The target is a DUF6578 domain-containing protein from Streptomyces, possibly just one domain of it: MTVTIWIDGWQMQCCGVRFRAGAVVEWQVVEADAEDHADVVGAERAAEIDFREEHHGGVEGEGAVVRVRVGAVEEVHCRYEVAGDGIGYPVPGSAEFVPVEGADGRAVERPGVGFVGYLVTAEPVVG

The starting design is a 66-residue minibinder: GKTVHAWKDGDDYKISISGTPYIVPESIIKAAFAKEPDPILKIKDVRVRFIRDENGELLKKDQVVN

Folding the sequences together gives this model.
Amino acid sequence: MTVTIWIDGWQMQCCGVRFRAGAVVEWQVVEADAEDHADVVGAERAAEIDFREEHHGGVEGEGAVVRVRVGAVEEVHCRYEVAGDGIGYPVPGSAEFVPVEGADGRAVERPGVGFVGYLVTAEPVVG
Amino acid sequence: GKTVHAWKDGDDYKISISGTPYIVPESIIKAAFAKEPDPILKIKDVRVRFIRDENGELLKKDQVVN
């Protein structure tokens, strides 16, 4: 059984522990809502996300700790456009998924898109 | 409402709401701890608690939350 976990790029930069494919990690997660991710990764990929990593609190009673062996790691980059309210929104359909061996919160700049986070496929470690 | 972090990314700031990052003008972020925050933050039902630089280092923390 595999699970798909979203890792925010900014959370990795500030206080995340670097990881690589093959590593066993423990993450605090919440169940992902596909509607929250669809504008960045598209509806099809968003429906695959089981959890998002979250360690800053503000999520009552629904959080969990998962222990997993990391399989595939993809950087996610997407284009942003500033709307009439002055806010930059992700442009649906613009996502680029870049397979990588590891994550440290820093990604190589890509033309026309910005790094936003990681999609990680992993297997639960049976205890 | 949701409490969120803001972080500096180049010349702009970003906030993450349930895993989706949005780009926010500096003027909105600088006013985030004001008595009357920018209306867009109220419309999105979020409260900025922490502001970080592009390296993740804490620039400002909302003292009212604590």

The binder's third strand runs alongside the target's Gly86 to Pro90, with a backbone hydrogen bond joining binder Ile23 to target Gly88. Its first two strands reach the target's Trp10 and His56, and binder Ser18 and Thr20 meet a target helix at Asp36. Nobody has measured binding here, and every structure and outcome is a computed prediction. Each mutant is made from, and compared with, the best design so far, called the template.

What happens with glutamine in place of binder Tyr22 and phenylalanine in place of Ile28? Tyr22, on the third strand, rests against the target's Tyr89 and Pro90, while Ile28, in the first helix, only grazes target Ile87. The result is a predicted loss, with no reliable placement of the binder. Losing the tyrosine ring may be the cause, but the swaps cannot be separated here.

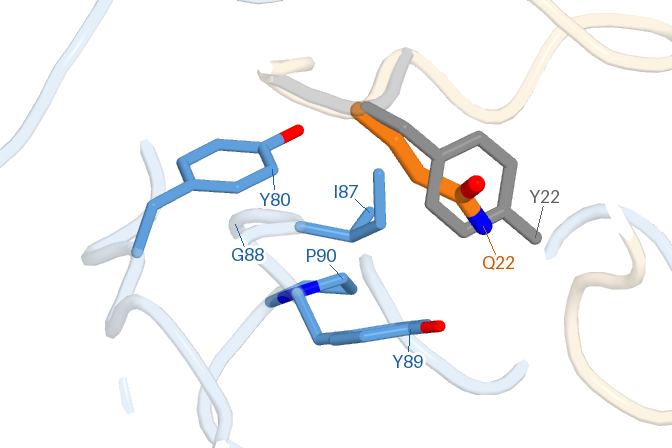
Glutamine in place of Tyr22, with the old side chain gray, the new one orange and target residues, including Tyr89 and Pro90, blue. The close-ups each come from a single predicted structure, whose polar contacts are dashed; the text goes by what most predictions agree on, which may be fewer bonds.

How does the binder fare with aspartate in place of Ser18 and leucine in place of Pro21? The loop serine touches target Asp36; the third-strand proline touches target Val116 and hydrogen-bonds through its backbone to target Tyr80. The prediction is essentially unchanged. Leucine adds packing against Tyr80, but aspartate sits near the like charge of Asp36, and binder Gly19 loses its bond to target Trp6. These effects may cancel.

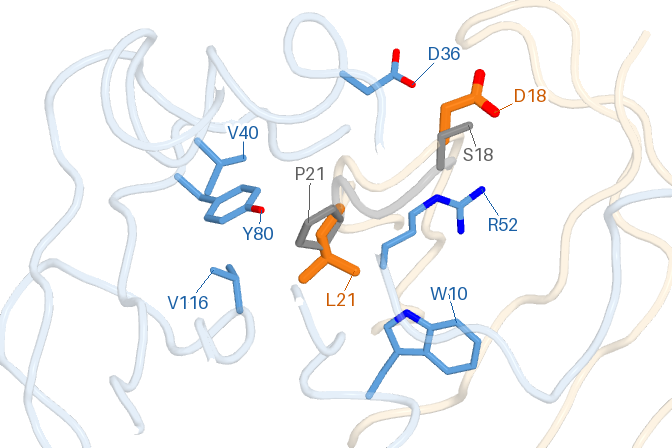
Leucine in place of Pro21 and aspartate in place of Ser18, with target Asp36, Tyr80 and Val116.

What about aspartate in place of binder Gly19 and leucine in place of Val24? The loop glycine's backbone bonds to target Trp6, and the third-strand valine brushes target Ile87. This mutant shows a predicted loss and finds no convincing position. Glycine allows backbone shapes that other residues resist, which could matter in this loop, though leucine may also contribute.

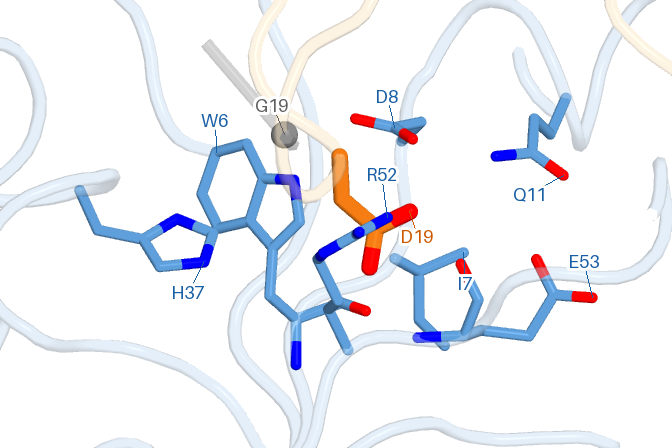
Aspartate in place of Gly19, overlaid on the template's pose near target Trp6 and Asp8.

What does aspartate in place of binder Tyr22 do by itself? The swap removes the ring lying against target Tyr89 and Pro90. A predicted loss follows, and the binder's placement becomes uncertain. A short, charged side chain is probably a poor partner for those two rings.

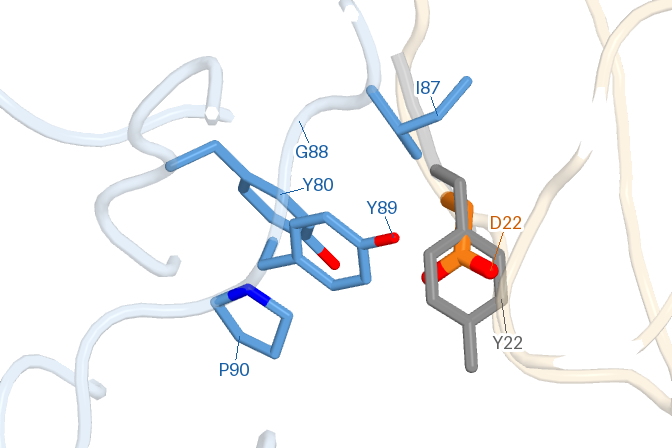
Aspartate in place of Tyr22, beside target Tyr89 and Pro90.

What comes of lysine in place of binder Ser16 and valine in place of Lys44? Ser16, on the second strand, touches target Trp10, while Lys44, in a loop, has no consistent partner in this template. Together they give a predicted loss, without a dependable pose. A long lysine might crowd Trp10, but either swap could be responsible.

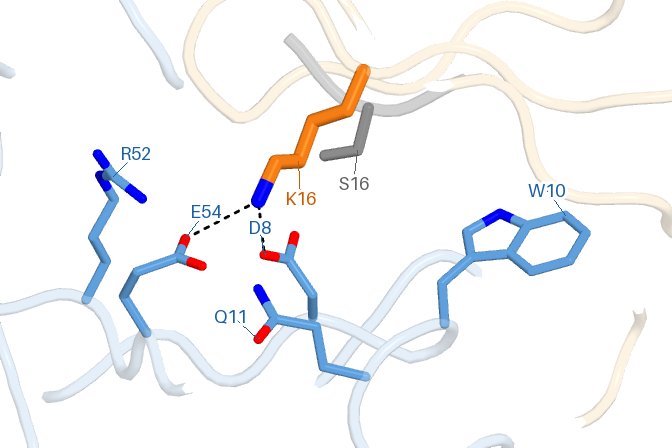
Lysine in place of Ser16, near target Asp8, Trp10 and Arg52.

And serine in place of binder Tyr22? Here the side chain covering target Tyr89 and Pro90 becomes a small one that still has a hydroxyl. The answer is a predicted loss, with the binding position unresolved. Taken with the aspartate mutant, this suggests that tyrosine's broad ring is what counts.

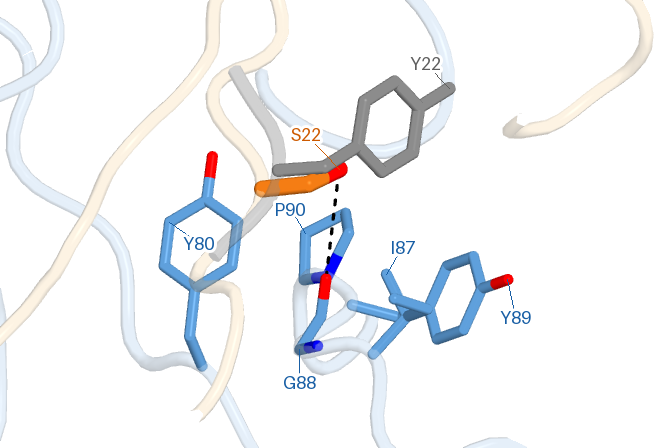
Serine in place of Tyr22, with target Tyr89 and Pro90.

What is the effect of aspartate in place of binder Lys60? This loop lysine makes no lasting contact with the target. The predicted gain is large, and the mutant becomes the template. Asp60 has no steady partner either, but contacts appear elsewhere: binder His5 bonds to the backbone of target His56, binder Lys44's backbone bonds to target Tyr89, and binder Leu59 meets target Trp10. The charge reversal may act indirectly, by helping the loop settle.

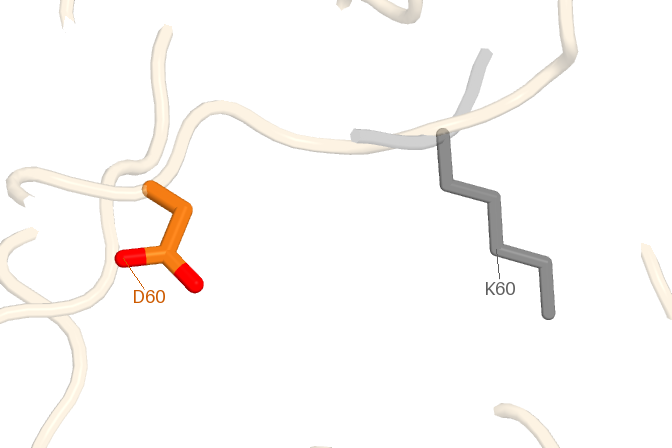
Aspartate in place of Lys60, with the earlier binder overlaid on the new pose and no target residue close enough to draw.

How does lysine in place of binder Ile28 compare? In the new template, the isoleucine just skims target Asp85 and Gly86. The prediction stays level, so the swap is not kept. Lysine bonds to the backbone of Asp85 and touches target Ile87, but the contacts that arrived with binder Asp60 disappear, perhaps offsetting this.

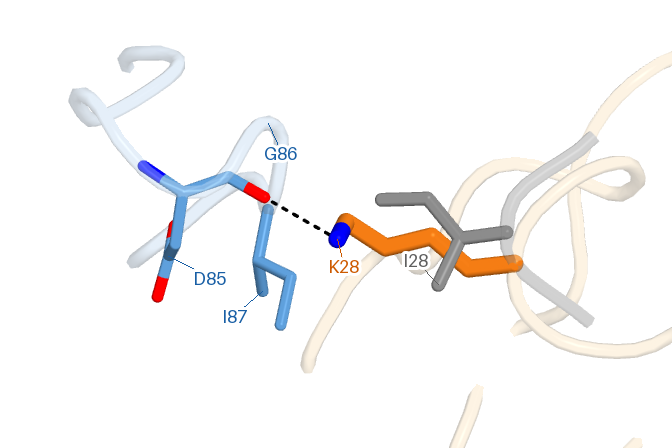
Lysine in place of Ile28, beside target Asp85, Gly86 and Ile87.

What if glutamine in place of binder Tyr22 comes with valine in place of Ile28? The tyrosine lies on target Tyr89 and Pro90, and the isoleucine lightly touches target Asp85 and Gly86. The pair brings a predicted loss. The binder shifts, with glutamine against target Ile87 and Tyr89 but off Pro90, and valine against Gly86. The missing ring is a likely cause, given the single swaps at position 22.

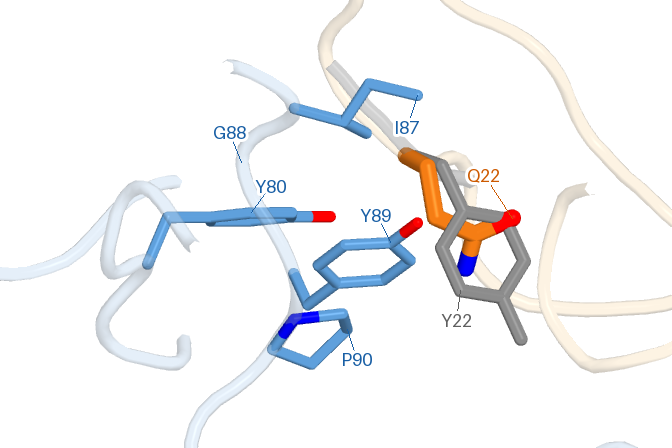
Glutamine in place of Tyr22, with target Ile87, Tyr89 and Pro90.

Where does histidine in place of binder Ile28 lead? The old side chain makes only glancing contact with target Asp85 and Gly86. This mutant suffers a large predicted loss. Histidine hardly reaches target Asp85 and Ile87, and the contacts gained with binder Asp60 vanish. They also vanish with lysine here, at no apparent cost, so the contacts do not explain the drop.

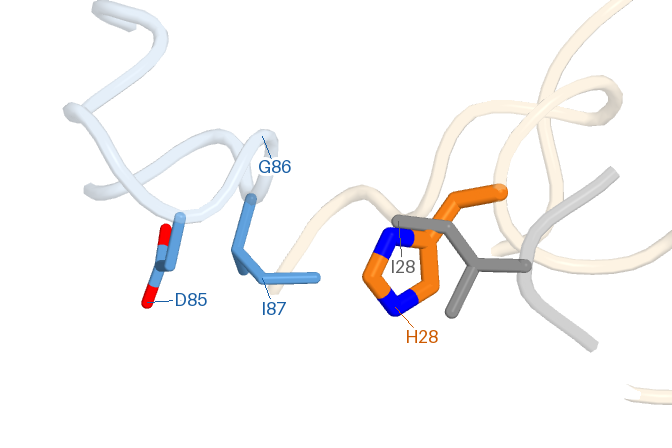
Histidine in place of Ile28, near target Asp85, Gly86 and Ile87.

What do serine in place of binder Val24 and glutamate in place of Leu59 do together? Valine now sits against target Ile87, and the loop leucine against target Trp10 and His56. The predicted loss is large, and no trustworthy pose emerges. Making both nonpolar contacts polar may be too costly, although neither swap is tested alone.

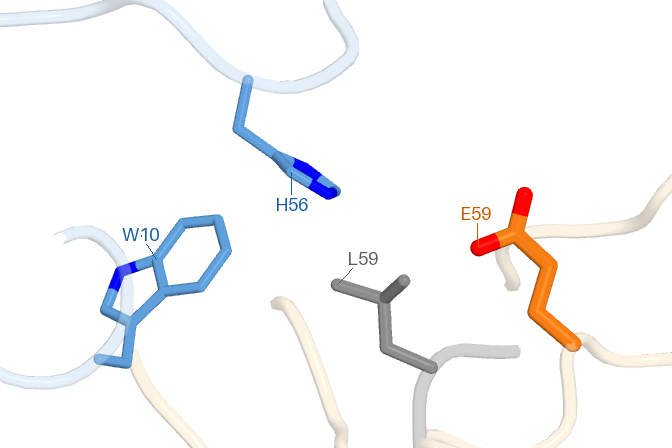
Glutamate in place of Leu59, overlaid on the template's pose beside target Trp10 and His56.

How about isoleucine in place of binder Lys44? In this template, the lysine leans on target Tyr89 and bonds to it through the backbone. The swap produces a predicted loss. Isoleucine makes no steady contact, and neighboring binder Ile43 leaves target Ile87. A branched side chain may suit this loop less well than a long, flexible one.

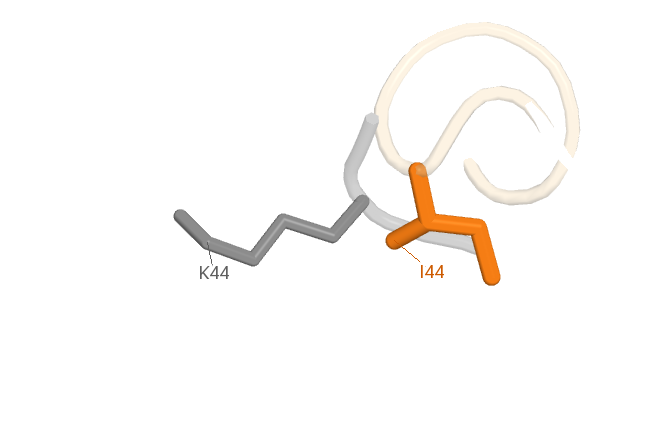
Isoleucine in place of Lys44, with the template overlaid on the new pose and no target residue within drawing range.

What changes with isoleucine in place of binder Pro25? This third-strand proline rests on target Gly86. Neither a gain nor a loss is predicted, and proline stays. Isoleucine has the backbone NH that proline lacks and forms a backbone hydrogen bond with Gly86. Other contacts rearrange, with binder Val24 leaving target Ile87, which may cancel the benefit.

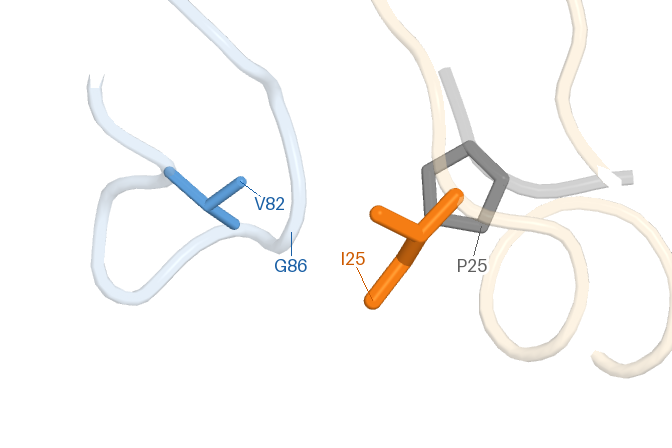
Isoleucine in place of Pro25, with target Val82 and Gly86.

How does tyrosine in place of binder Lys44 play out? The lysine offers target Tyr89 both packing and a backbone bond. A large predicted loss results. The new tyrosine hydrogen-bonds to Tyr89 but no longer packs against it, and binder Leu59 leaves target Trp10. Alongside the isoleucine result, this suggests that lysine's charge or flexibility matters.

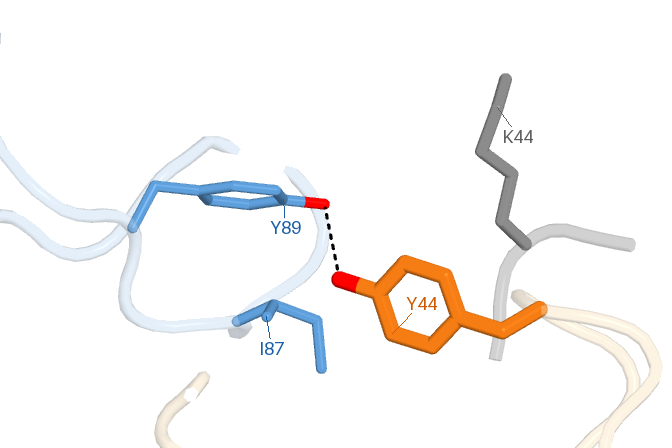
Tyrosine in place of Lys44, near target Ile87 and Tyr89, with the template overlaid on the new pose.

What follows from valine in place of binder Ile23? The isoleucine touches target Tyr80 and pairs its backbone with target Gly88. The prediction barely moves, leaving the template as it is. Valine preserves both interactions, so the extra carbon seems dispensable.

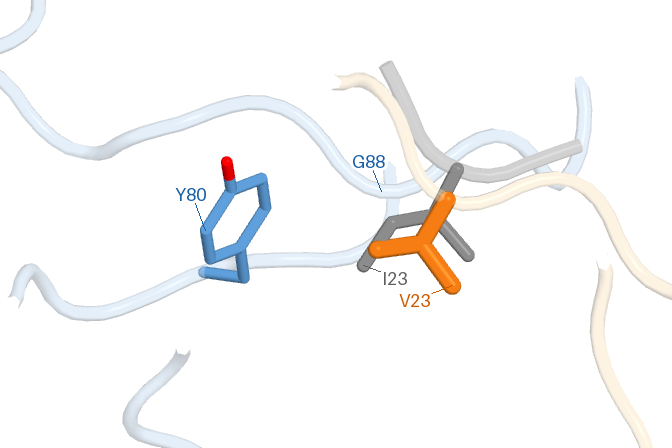
Valine in place of Ile23, beside target Tyr80 and Gly88.

And leucine in place of binder Ile23, with phenylalanine in place of Ile43? The first contacts target Tyr80 and Gly88; the second, on the fourth strand, lies against target Ile87 and Tyr89. This mutant is predicted to do about as well as the template and is not carried forward. Both new residues keep those partners, suggesting some freedom in nonpolar shape.

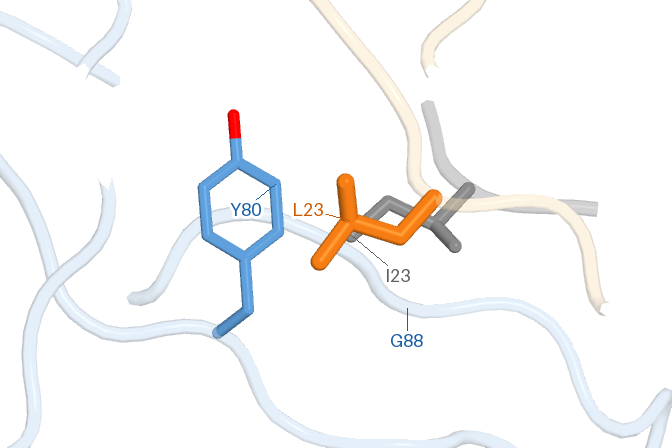
Leucine in place of Ile23, with target Tyr80 and Gly88.

What happens with tyrosine in place of binder Thr20 and tryptophan in place of Val24? On the third strand, threonine bonds to the backbone of target Asp36 and valine touches target Ile87. The outcome is a large predicted loss, with no credible placement. The big rings may not fit along this closely held strand, though either one could be the problem.

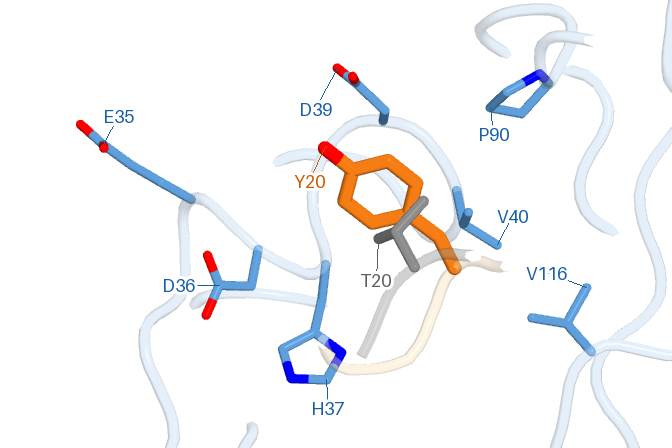
Tyrosine in place of Thr20, among target Asp36, Val40 and Pro90.

How does the binder respond to lysine in place of Leu59 and arginine in place of Asp62? Both sit in a loop, where leucine touches target Trp10 and His56 and aspartate has no regular partner. There is a predicted gain, and both swaps join the template. Neither new side chain holds a steady contact, so direct interactions do not explain it. Added positive charge might suit this acidic target, but neither swap can be credited alone.

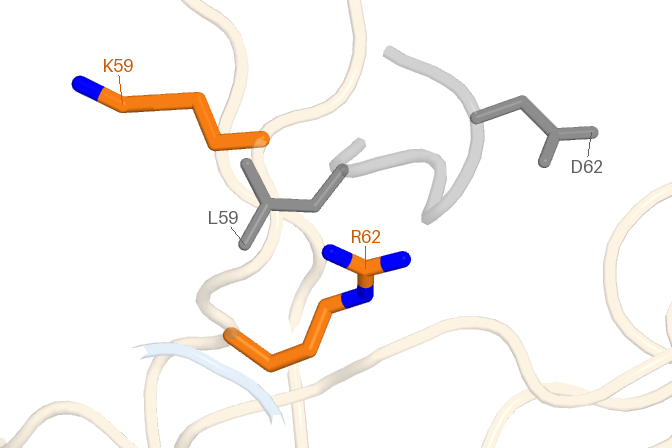
Lysine in place of Leu59 and arginine in place of Asp62, with the earlier binder overlaid on the new pose and no target residue near enough to draw.

What does aspartate in place of binder Ser16 bring? In this template, the serine both touches and hydrogen-bonds to target Trp10. The swap yields a predicted gain and is kept. Aspartate retains both interactions despite the like charge of target Asp8 nearby, and the backbones of binder Gly1 and Gly19 gain bonds to target Glu62 and Trp6, respectively. A carboxylate may be a better acceptor for the tryptophan's ring NH.

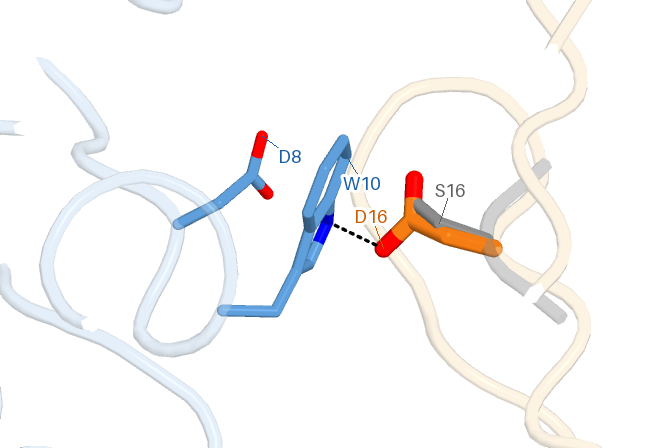
Aspartate in place of Ser16, beside target Asp8 and Trp10.

That mutant is the best design overall: GKTVHAWKDGDDYKIDISGTPYIVPESIIKAAFAKEPDPILKIKDVRVRFIRDENGELKDKRQVVN

It carries aspartate in place of Ser16, lysine in place of Leu59, aspartate in place of Lys60 and arginine in place of Asp62. Together they give a large predicted gain over the start and a confidently modelled interface.

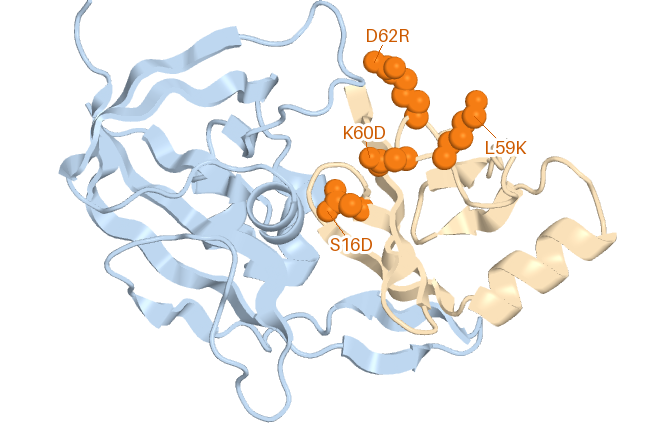
The whole final complex, with the target pale blue, the binder pale orange and side chains that differ from the start as orange spheres.

What does this target want from a binder? The predictions favor a strand held by hydrogen bonds, from binder Thr20, Pro21 and Ile23 to target Asp36, Tyr80 and Gly88, respectively. Along it, they favor tyrosine at position 22, covering target Tyr89 and Pro90. Position 23 accepts isoleucine, valine or leucine. Valine is the safest choice at 24, against target Ile87, although its alternatives appear only in paired swaps.

Around target Trp10, the favored arrangement has binder His5 and Trp7 for packing and a small hydrogen-bond acceptor, preferably aspartate, at 16. Lysine is preferred at binder position 44, where it forms a salt bridge with target Asp39 in the final model. The binder's late loop does best with aspartate at 60 and the pairing of Lys59 with Arg62, though none of these steadily touches the target.

The predictions argue against smaller polar residues at binder position 22, histidine at 28, isoleucine or tyrosine at 44, and bulky rings at 20 and 24 together. They also give little reason to chase a new hydrogen bond at 25 or 28 when contacts elsewhere slip away.